Changing the side chains of a minibinder against a Haemophilus phage tail protein

An isoleucine on a loop of this Haemophilus phage tail protein offers a branched, oily side chain, and the starting minibinder gathers residues from a strand, a loop and two helices around it.

The target sequence is: MKFHSAIRKEVLAFIAETVPNIKNFYNGIPNISNIESELPLICVHLDNAEVDPAAVGYQEWEADLNIGIFVPFDKSEEYLDEIASEVYEQLLTHQFNTILRKQAQRYEYDYDDDKVWVSSAISFRINYNFEAVNLYLRQLIEQGYTDV

The starting design is: QEVTITNTYISEEVYEEAAKKSKSKSKNPFLRVMSFFLRGGADELSDDLRAAALSSKSYRVRVKQ

The two are predicted to dock like this:
């Protein structure tokens, strides 16, 4: 959905501005042929999007916002956690144009069995509507954003 | 400075298949799907699903300092 891409782009741009030393950023699920050259990486994904059936004359959506953090295995869990803490702290207090509300849900680890990376995900439940997302997209066009 | 962001798209069907085929033991399907693709798992998908899973486009974003 076009509106989901806009939300992911705003979130990822903010992370890129505020969290140092990340080599690659993915808007969505990457398909990578050489993971070792891409780390550390962060990706943003939206899942389980639902419309609020109680909204009268107005549609509000909610979804799971997943921030995946992937670092080389030869670093430590502490290195991963330091990055995750920075991401979490920045997201927790920042008001995005495309997101009405966000609430932290989970922090989960996943370890690569082949010991190439260590990873975690930070999950927020977010609320949004198409009017706010459209306003943000209109503002980007007025600012002359380019897509290369 | 400018930062490169890569847009990707996979369908719900590809996402669910990747979660099933993932070797990750995570209870989080997002992490299972990520693990699947980071291991080059797209080669384990059918030809139709693999073609859908390979769509990407990179762009540059100006980042405030």
């Amino acid at each position: 959905m076009k509106f989901h891409s806009a939300i992911r782009k705003e979130v990822l741009a903010f992370i890129a501005e505020t969290v140092p030393n990340i080599k690659n950023f993915y808007n969505g699920i990457p398909n990578i042929s050489n993971i070792e050259s891409e780390l550390p990486l962060i990706c943003v994904h939206l899942d389980n999007a639902e419309v609020d059936p109680a909204a009268v004359g107005y549609q509000e959506w909610e979804a799971d916002l997943n921030i995946g953090i992937f670092v080389p295995f030869d670093k430590s869990e502490e290195y991963l956690d330091e990055i995750a803490s920075e991401v979490y702290e920045q997201l927790l207090t920042h008001q995005f144009n495309t997101i009405l509300r966000k609430q932290a849900q989970r922090y989960e680890y996943d370890y690569d069995d082949d010991k190439v990376w260590v990873s975690s995900a930070i999950s927020f439940r977010i609320n949004y509507n198409f009017e706010a997302v459209n306003l943000y997209l209109r503002q980007l066009i007025e600012q002359g954003y380019t897509d290369v | 400075q400018e930062v490169t962001i890569t847009n990707t798209y996979i369908s719900e069907e590809v996402y669910e298949e990747a979660a099933k085929k993932s070797k990750s033991k995570s209870k989080n399907p997002f992490l299972r799907v990520m693990s699947f693709f980071l291991r080059g798992g797209a080669d384990e998908l059918s030809d139709d699903l693999r073609a859908a899973a390979l769509s990407s486009k990179s762009y540059r974003v100006r980042v405030k300092q």

All structures and outcomes here come from a predictive model rather than from measurement, and real binding may differ.

That isoleucine is target I29, and it touches binder T8, I10, F30, V33, M34 and F37. The binder's first strand pairs with the backbone of target F25 and N27. Its second helix lays F30, L31, M34 and L38 across the target's sheet, while binder R39 reaches the acidic target residues D112 and D114. Every replacement is in the binder, and each mutant is made from, and compared with, the best design so far.

With V3Y/A42V/K57H/Y59W, the binder is predicted to hold the target about as tightly as the starting design does. Binder position 3 trades target F25 for A13 and A16, and position 59 trades target V148 for K9 and D147. Positions 42 and 57 make little contact either way. The new packing may simply offset what is lost, including a hydrogen bond from binder T8. The starting design stays.

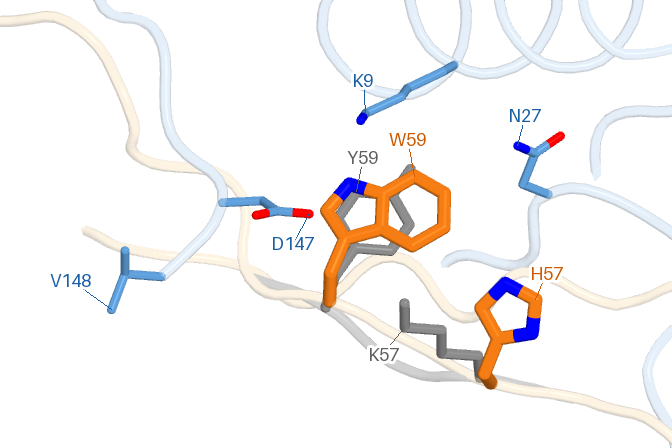
Y59W and K57H near target K9, N27, D147 and V148, with old side chains in gray, new ones in orange and target residues in blue. These views use one predicted model apiece and draw its polar contacts as dashes; the text counts only contacts that most of the models share.

The binder next receives K23Q/S24F/K27A/L38F, and the predicted outcome is a decline in binding. The mutant cannot be placed reliably, so only the old contacts offer clues. Phenylalanine cannot make the side-chain hydrogen bond of binder S24 to target D110, and it may fit poorly where binder L38 sits among target I32, I35, F70 and W117. These replacements are dropped.

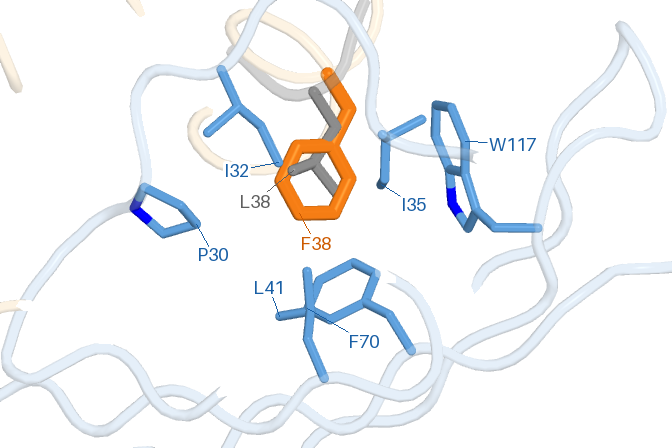
L38F with target I32, I35, F70 and W117.

Computed against the starting design, N7D/L54H is positive for binding. Binder D7 keeps the hydrogen bond to target N27, and its negative charge adds a salt bridge with target K9. Where leucine only rests against target N31, binder H54 also touches P30 and hydrogen bonds to the backbone of I29. Either replacement could be responsible, and both enter the best design so far.

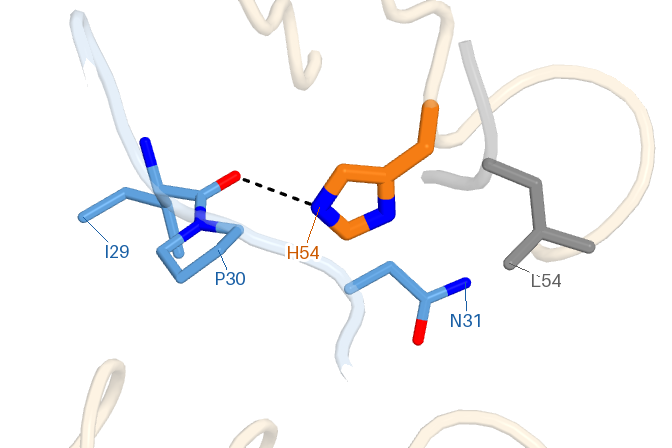
L54H beside target I29, P30 and N31.

Predicted affinity following V3A/S26H/F30Y/R39H turns out far lower. Binder Y30 loses the phenylalanine's contacts with target C43 and A121, perhaps because its hydroxyl is hard to bury. Binder H39 makes hydrogen bonds to target D112 and D114 in place of salt bridges. Binder A3 still touches target F25, and binder H26 gains contacts, so suspicion falls on positions 30 and 39, though neither is tested alone. Nothing is kept.

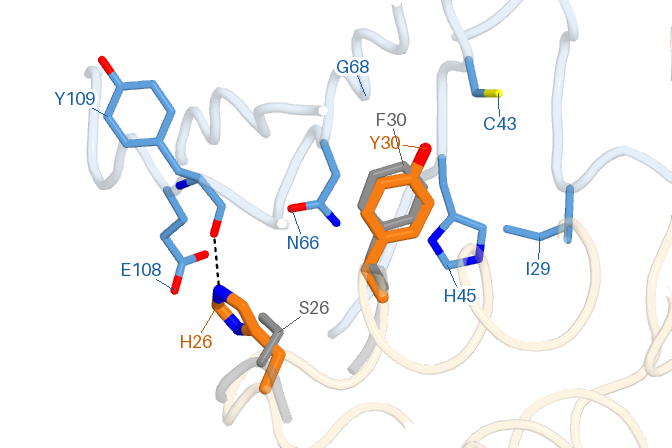
F30Y and S26H with target I29, C43, H45, E108 and Y109.

On this target, T4W/D7T/S24I/F30Y is predicted to be a severe impairment. No trustworthy arrangement of the complex emerges. Threonine lacks the charge that pairs binder D7 with target K9, isoleucine lacks the hydroxyl that links binder S24 to target D110, and tyrosine again occupies the closely surrounded position 30. Any of these could hurt, as could the added bulk at position 4, and the mutant is set aside.

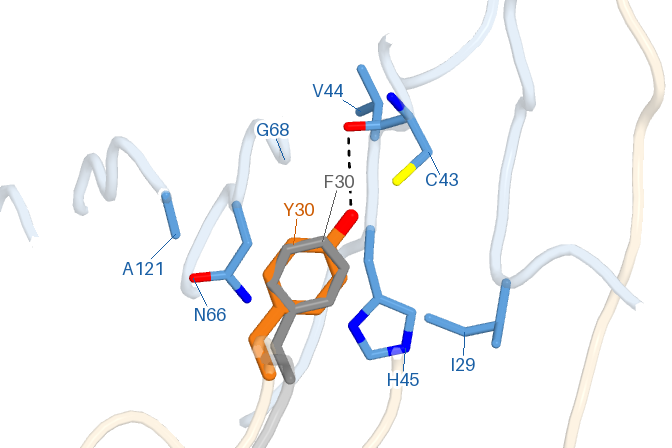
F30Y among target I29, C43, H45, N66, G68 and A121.

For the I5V/L31W/H54Q/Y59H mutant, the modelled interface binds far worse. Binder W31 gives up target E108 and reaches S119 and S120, so its large ring may displace the helix. Binder Q54 loses the histidine's hydrogen bond to the target I29 backbone, and binder H59 leaves target D147. Position 5 stays marginal. Binder D7, Y15 and S24 also lose contacts, suggesting a wider disturbance. The mutant is discarded.

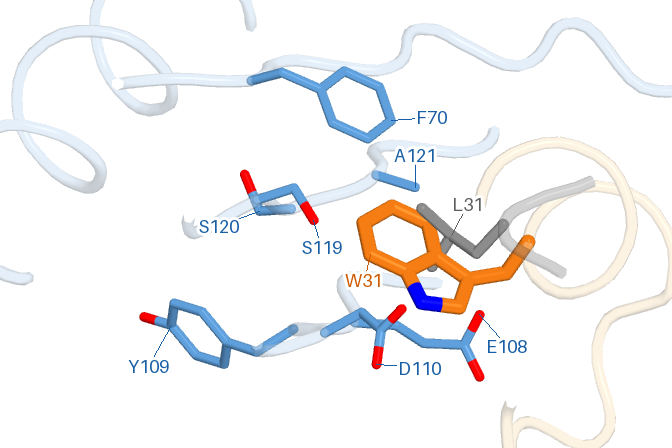
L31W near target E108, D110, S119, S120 and A121.

With D7E/F30W/R62Y, the binder is expected to hold the target more loosely. Binder E7 retains the salt bridge with target K9 but not the hydrogen bond to N27. Binder W30 loses target I29 and A121, and binder Y15 comes away from target I29 and H45, as though the larger ring disturbs the shared packing. Position 62 makes no lasting contact in either form. The N7D/L54H design stands.

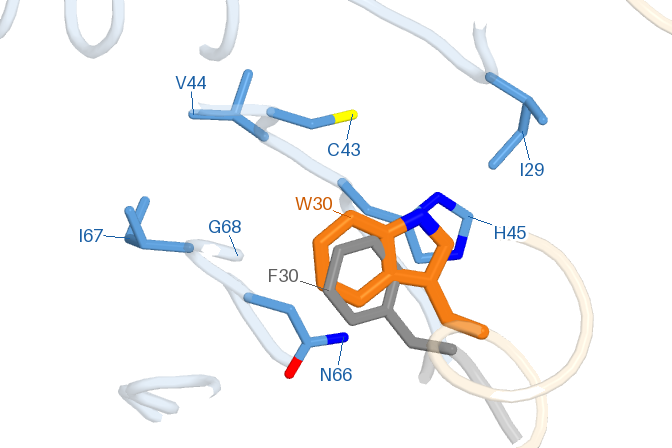
F30W with target I29, C43, H45, N66, I67 and G68.

The binder is changed by D7V/Y15R/V33A/R39L, and the computed outcome is a steep decline. Its position on the target becomes uncertain. The replacements remove the charges that pair with target K9, D112 and D114, take away the ring lying against target I29 and H45, and shorten binder V33, another neighbor of target I29. The blame cannot be divided among so many losses, and none of the replacements is retained.

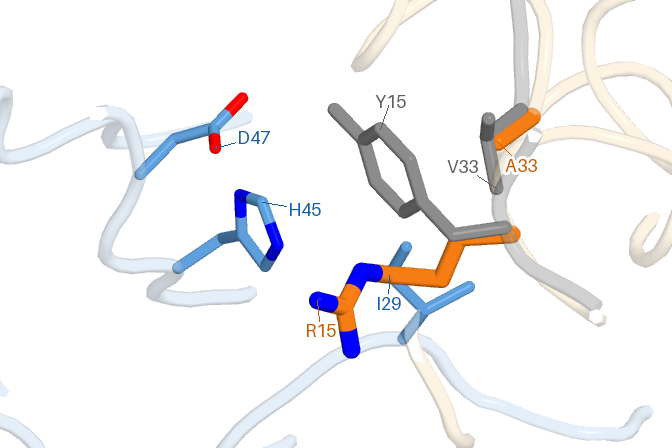
Y15R and V33A near target I29, H45 and D47.

Computed against the best design so far, F37W/L38M/R39N/R62N is negative for binding. Binder W37 still touches target I29, binder M38 keeps the leucine's partners and adds target L41, and position 62 stays off the interface. The clear loss is at position 39, where a short, neutral asparagine only grazes target D112, D114 and W117. The missing salt bridges are the likeliest cause, and the mutant is dropped.

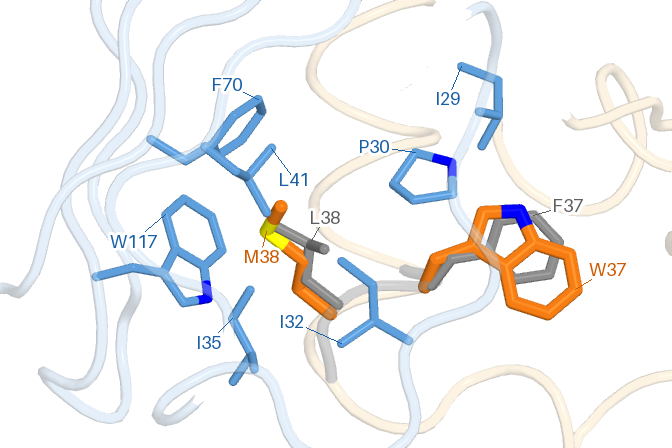
L38M and F37W with target I29, I32, I35, L41, F70 and W117.

Modelled affinity following R39G/S58D turns out far lower, with no dependable placement of the binder. Binder S58 has no lasting contact to lose, whereas glycine at position 39 removes both the charge facing target D112 and D114 and the carbon chain resting on W117. Glycine also tends to destabilize helices. R39G is thus the stronger suspect, although a cost from the new aspartate is possible. Neither is kept.

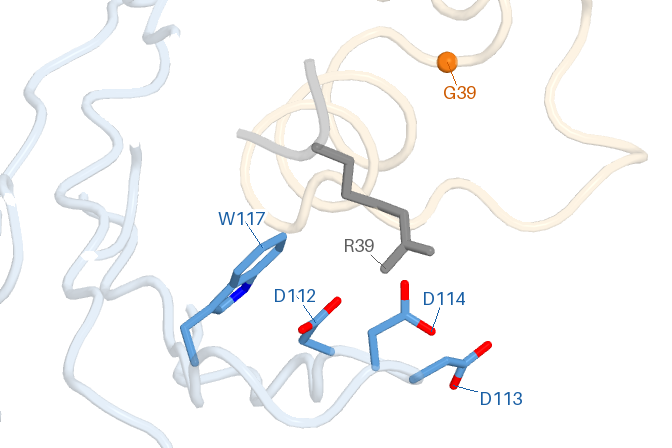
R39G, laid onto the earlier design's pose, near target D112, D113, D114 and W117.

On this target, L31F/Y59R is predicted to be a wash. Binder F31 keeps target E108, D110 and A121 and adds Y109 and S120, while binder R59 leaves target D147. Binder T4 gains backbone pairing with target K23, but binder D7, Y15 and S24 lose polar contacts. The gains and losses may cancel, and the best design so far is unchanged.

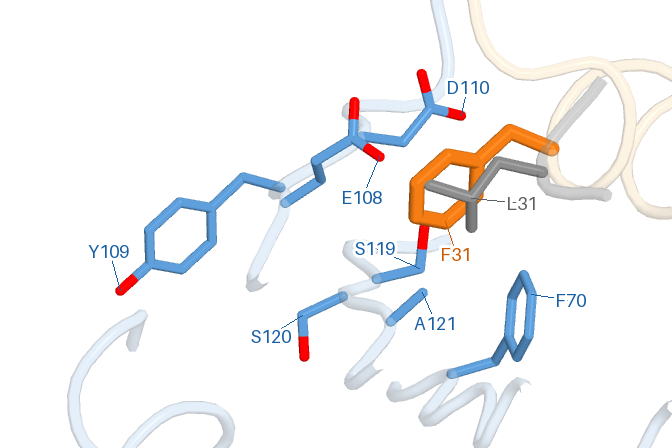
L31F beside target E108, Y109, D110, S120 and A121.

For the T8S/L49F/Y59R mutant, the interface is predicted to bind better. Binder S8 keeps the backbone pairing with target N27 and the hydrogen bond to the I29 backbone, but loses threonine's additional bond to N27 and its packing against I29. Binder F49 lies off the interface, binder R59 only brushes target D147, and the salt bridge from binder D7 disappears. The contacts do not explain the gain. All three replacements are carried forward.

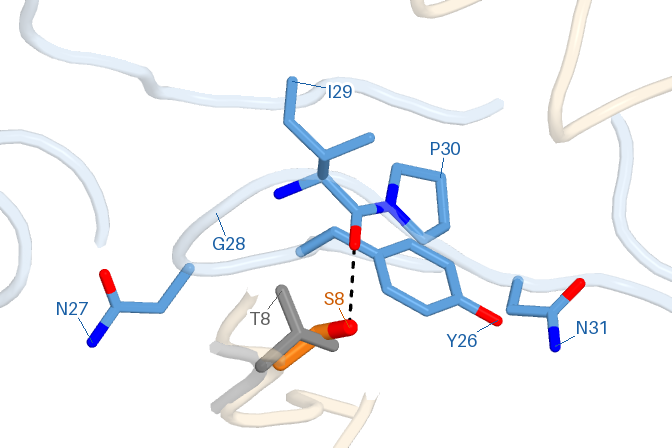
T8S beside target N27, G28 and I29.

With R59K/Q65D, the binder is modelled as holding the target more loosely. Binder K59 gains a salt bridge with target D147, but binder D65 loses the glutamine's hydrogen bonds to the backbone of target A16 and V19 and its packing against E17 and P20. Aspartate is shorter, cannot donate those bonds and may be repelled by target E17, which plausibly outweighs the new bridge. Both replacements are dropped.

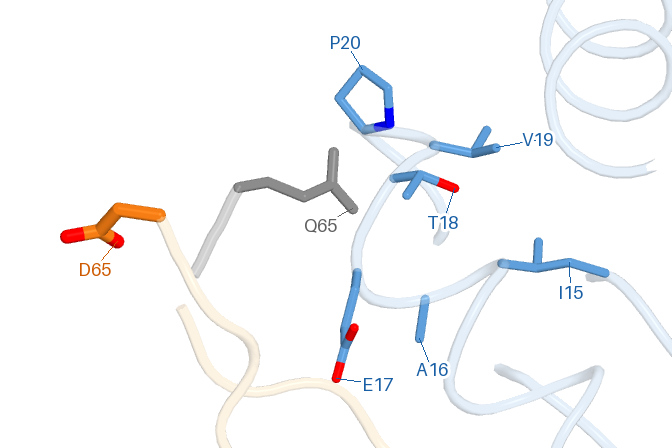
Q65D near target A16, E17, V19 and P20.

The binder takes on I5E/F37L/L38F, and the expected outcome is a sharp decline. The modelled complex is too uncertain to read. Position 5 acquires a charge near the nonpolar target L12 and F25, position 37 loses the ring touching target I29 and N31, and phenylalanine at 38 may again crowd its pocket. Each is a possible cause, and the mutant is set aside.

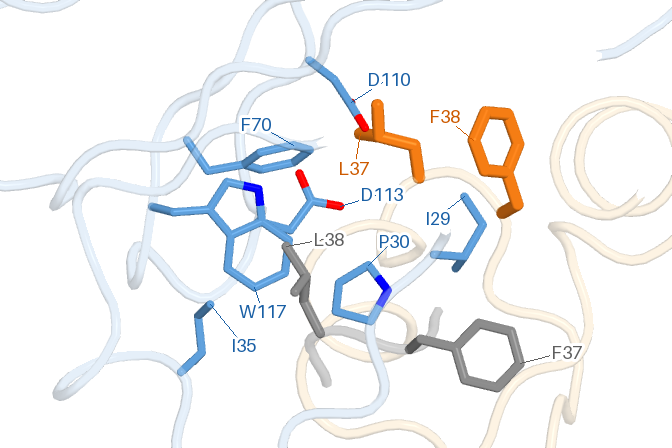
L38F and F37L, laid onto the earlier design's pose, with target I29, I35, F70 and W117.

Computed against the best design so far, G40L/S55R is flat for binding. Both positions lie in binder loops with little or no contact, and neither new side chain settles on the target. Elsewhere, binder R50 gains a hydrogen bond to the target I32 backbone, while binder Q65 loses its bonds to target A16 and V19. Neither replacement is adopted.

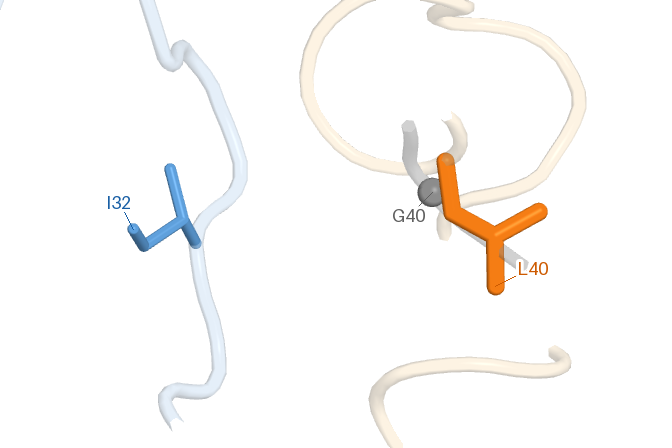
G40L near target I32.

Predicted affinity following E16R/S56Q turns out essentially unchanged. Unlike the shorter serine, binder Q56 reaches target N31, resting against it and hydrogen bonding to its backbone. Binder H54 loses target P30, which may offset this, and position 16 finds no steady partner with either charge. The best design so far stays.

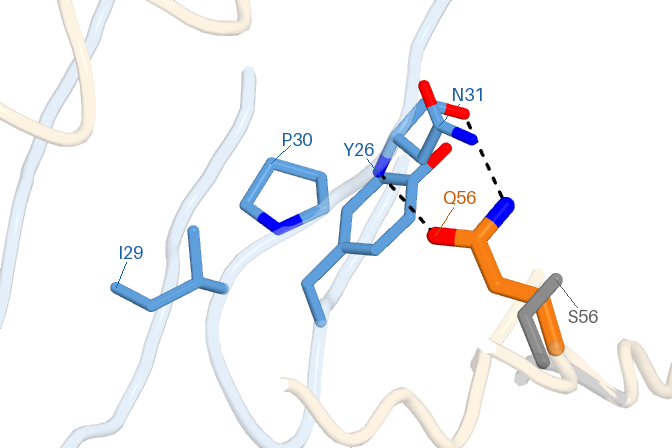
S56Q with target Y26, I29, P30 and N31.

On this target, E16R/A42E/S46K/S56Q is predicted to be an improvement. Binder R16 now forms a salt bridge with target D47 and a hydrogen bond to N48. Binder E42 hydrogen bonds to target N31, which alanine hardly reaches, and binder Q56 engages N31 as well. Binder K46 makes no steady contact, and binder H54 lets go of target I29 and P30. Since E16R/S56Q alone is neutral, the gain appears to need A42E, S46K or both, perhaps in concert with that pair. All four are kept.

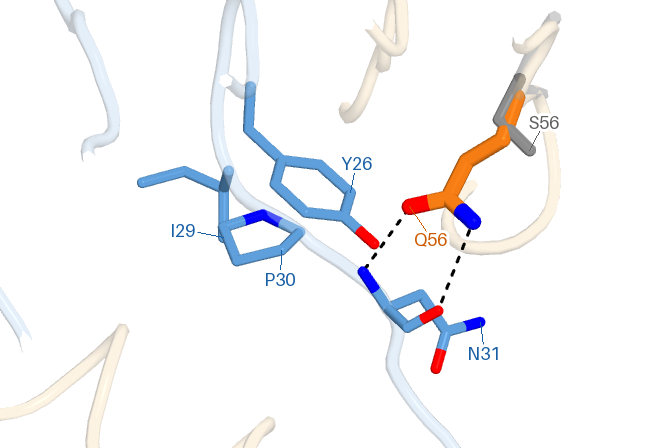
S56Q in this mutant, near target Y26, I29, P30 and N31.

The best design overall carries N7D/T8S/E16R/A42E/S46K/L49F/L54H/S56Q/Y59R. It is predicted to bind far better than the start, and its interface is modelled with confidence.

Its sequence is: QEVTITDSYISEEVYREAAKKSKSKSKNPFLRVMSFFLRGGEDELKDDFRAAAHSQKSRRVRVKQ

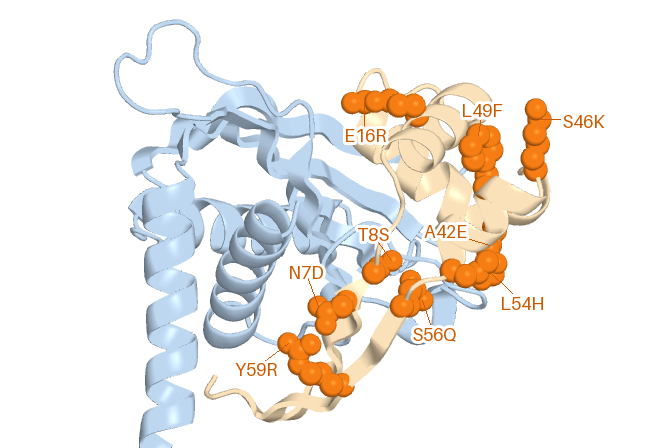
The whole final complex, with the target in pale blue, the binder in pale orange and side chains that differ from the start as orange spheres.

The predictions favor a binder that pairs its first strand, through positions 4, 6 and 8, with the backbone of target K23, F25 and N27, and surrounds target I29 with largely nonpolar side chains at 10, 15, 30, 33, 34 and 37. On the second helix they favor phenylalanine at 30, leucine or phenylalanine at 31, leucine at 38 against target F70 and W117, and arginine at 39 facing target D112. Around this core they favor polar partners: aspartate at 7 for target N27, serine at 24 for target D110, glutamine at 65 for the target backbone and, as part of a group, arginine at 16 for target D47 with glutamate at 42 and glutamine at 56 for target N31.

The predictions disfavor mutants with tyrosine or tryptophan at 30, tryptophan at 31 or phenylalanine at 38, and those that give up binder S24, R39 or Q65. These warnings are inferences, because each replacement comes with others. The predicted gains all leave the second helix intact and change the residues around it.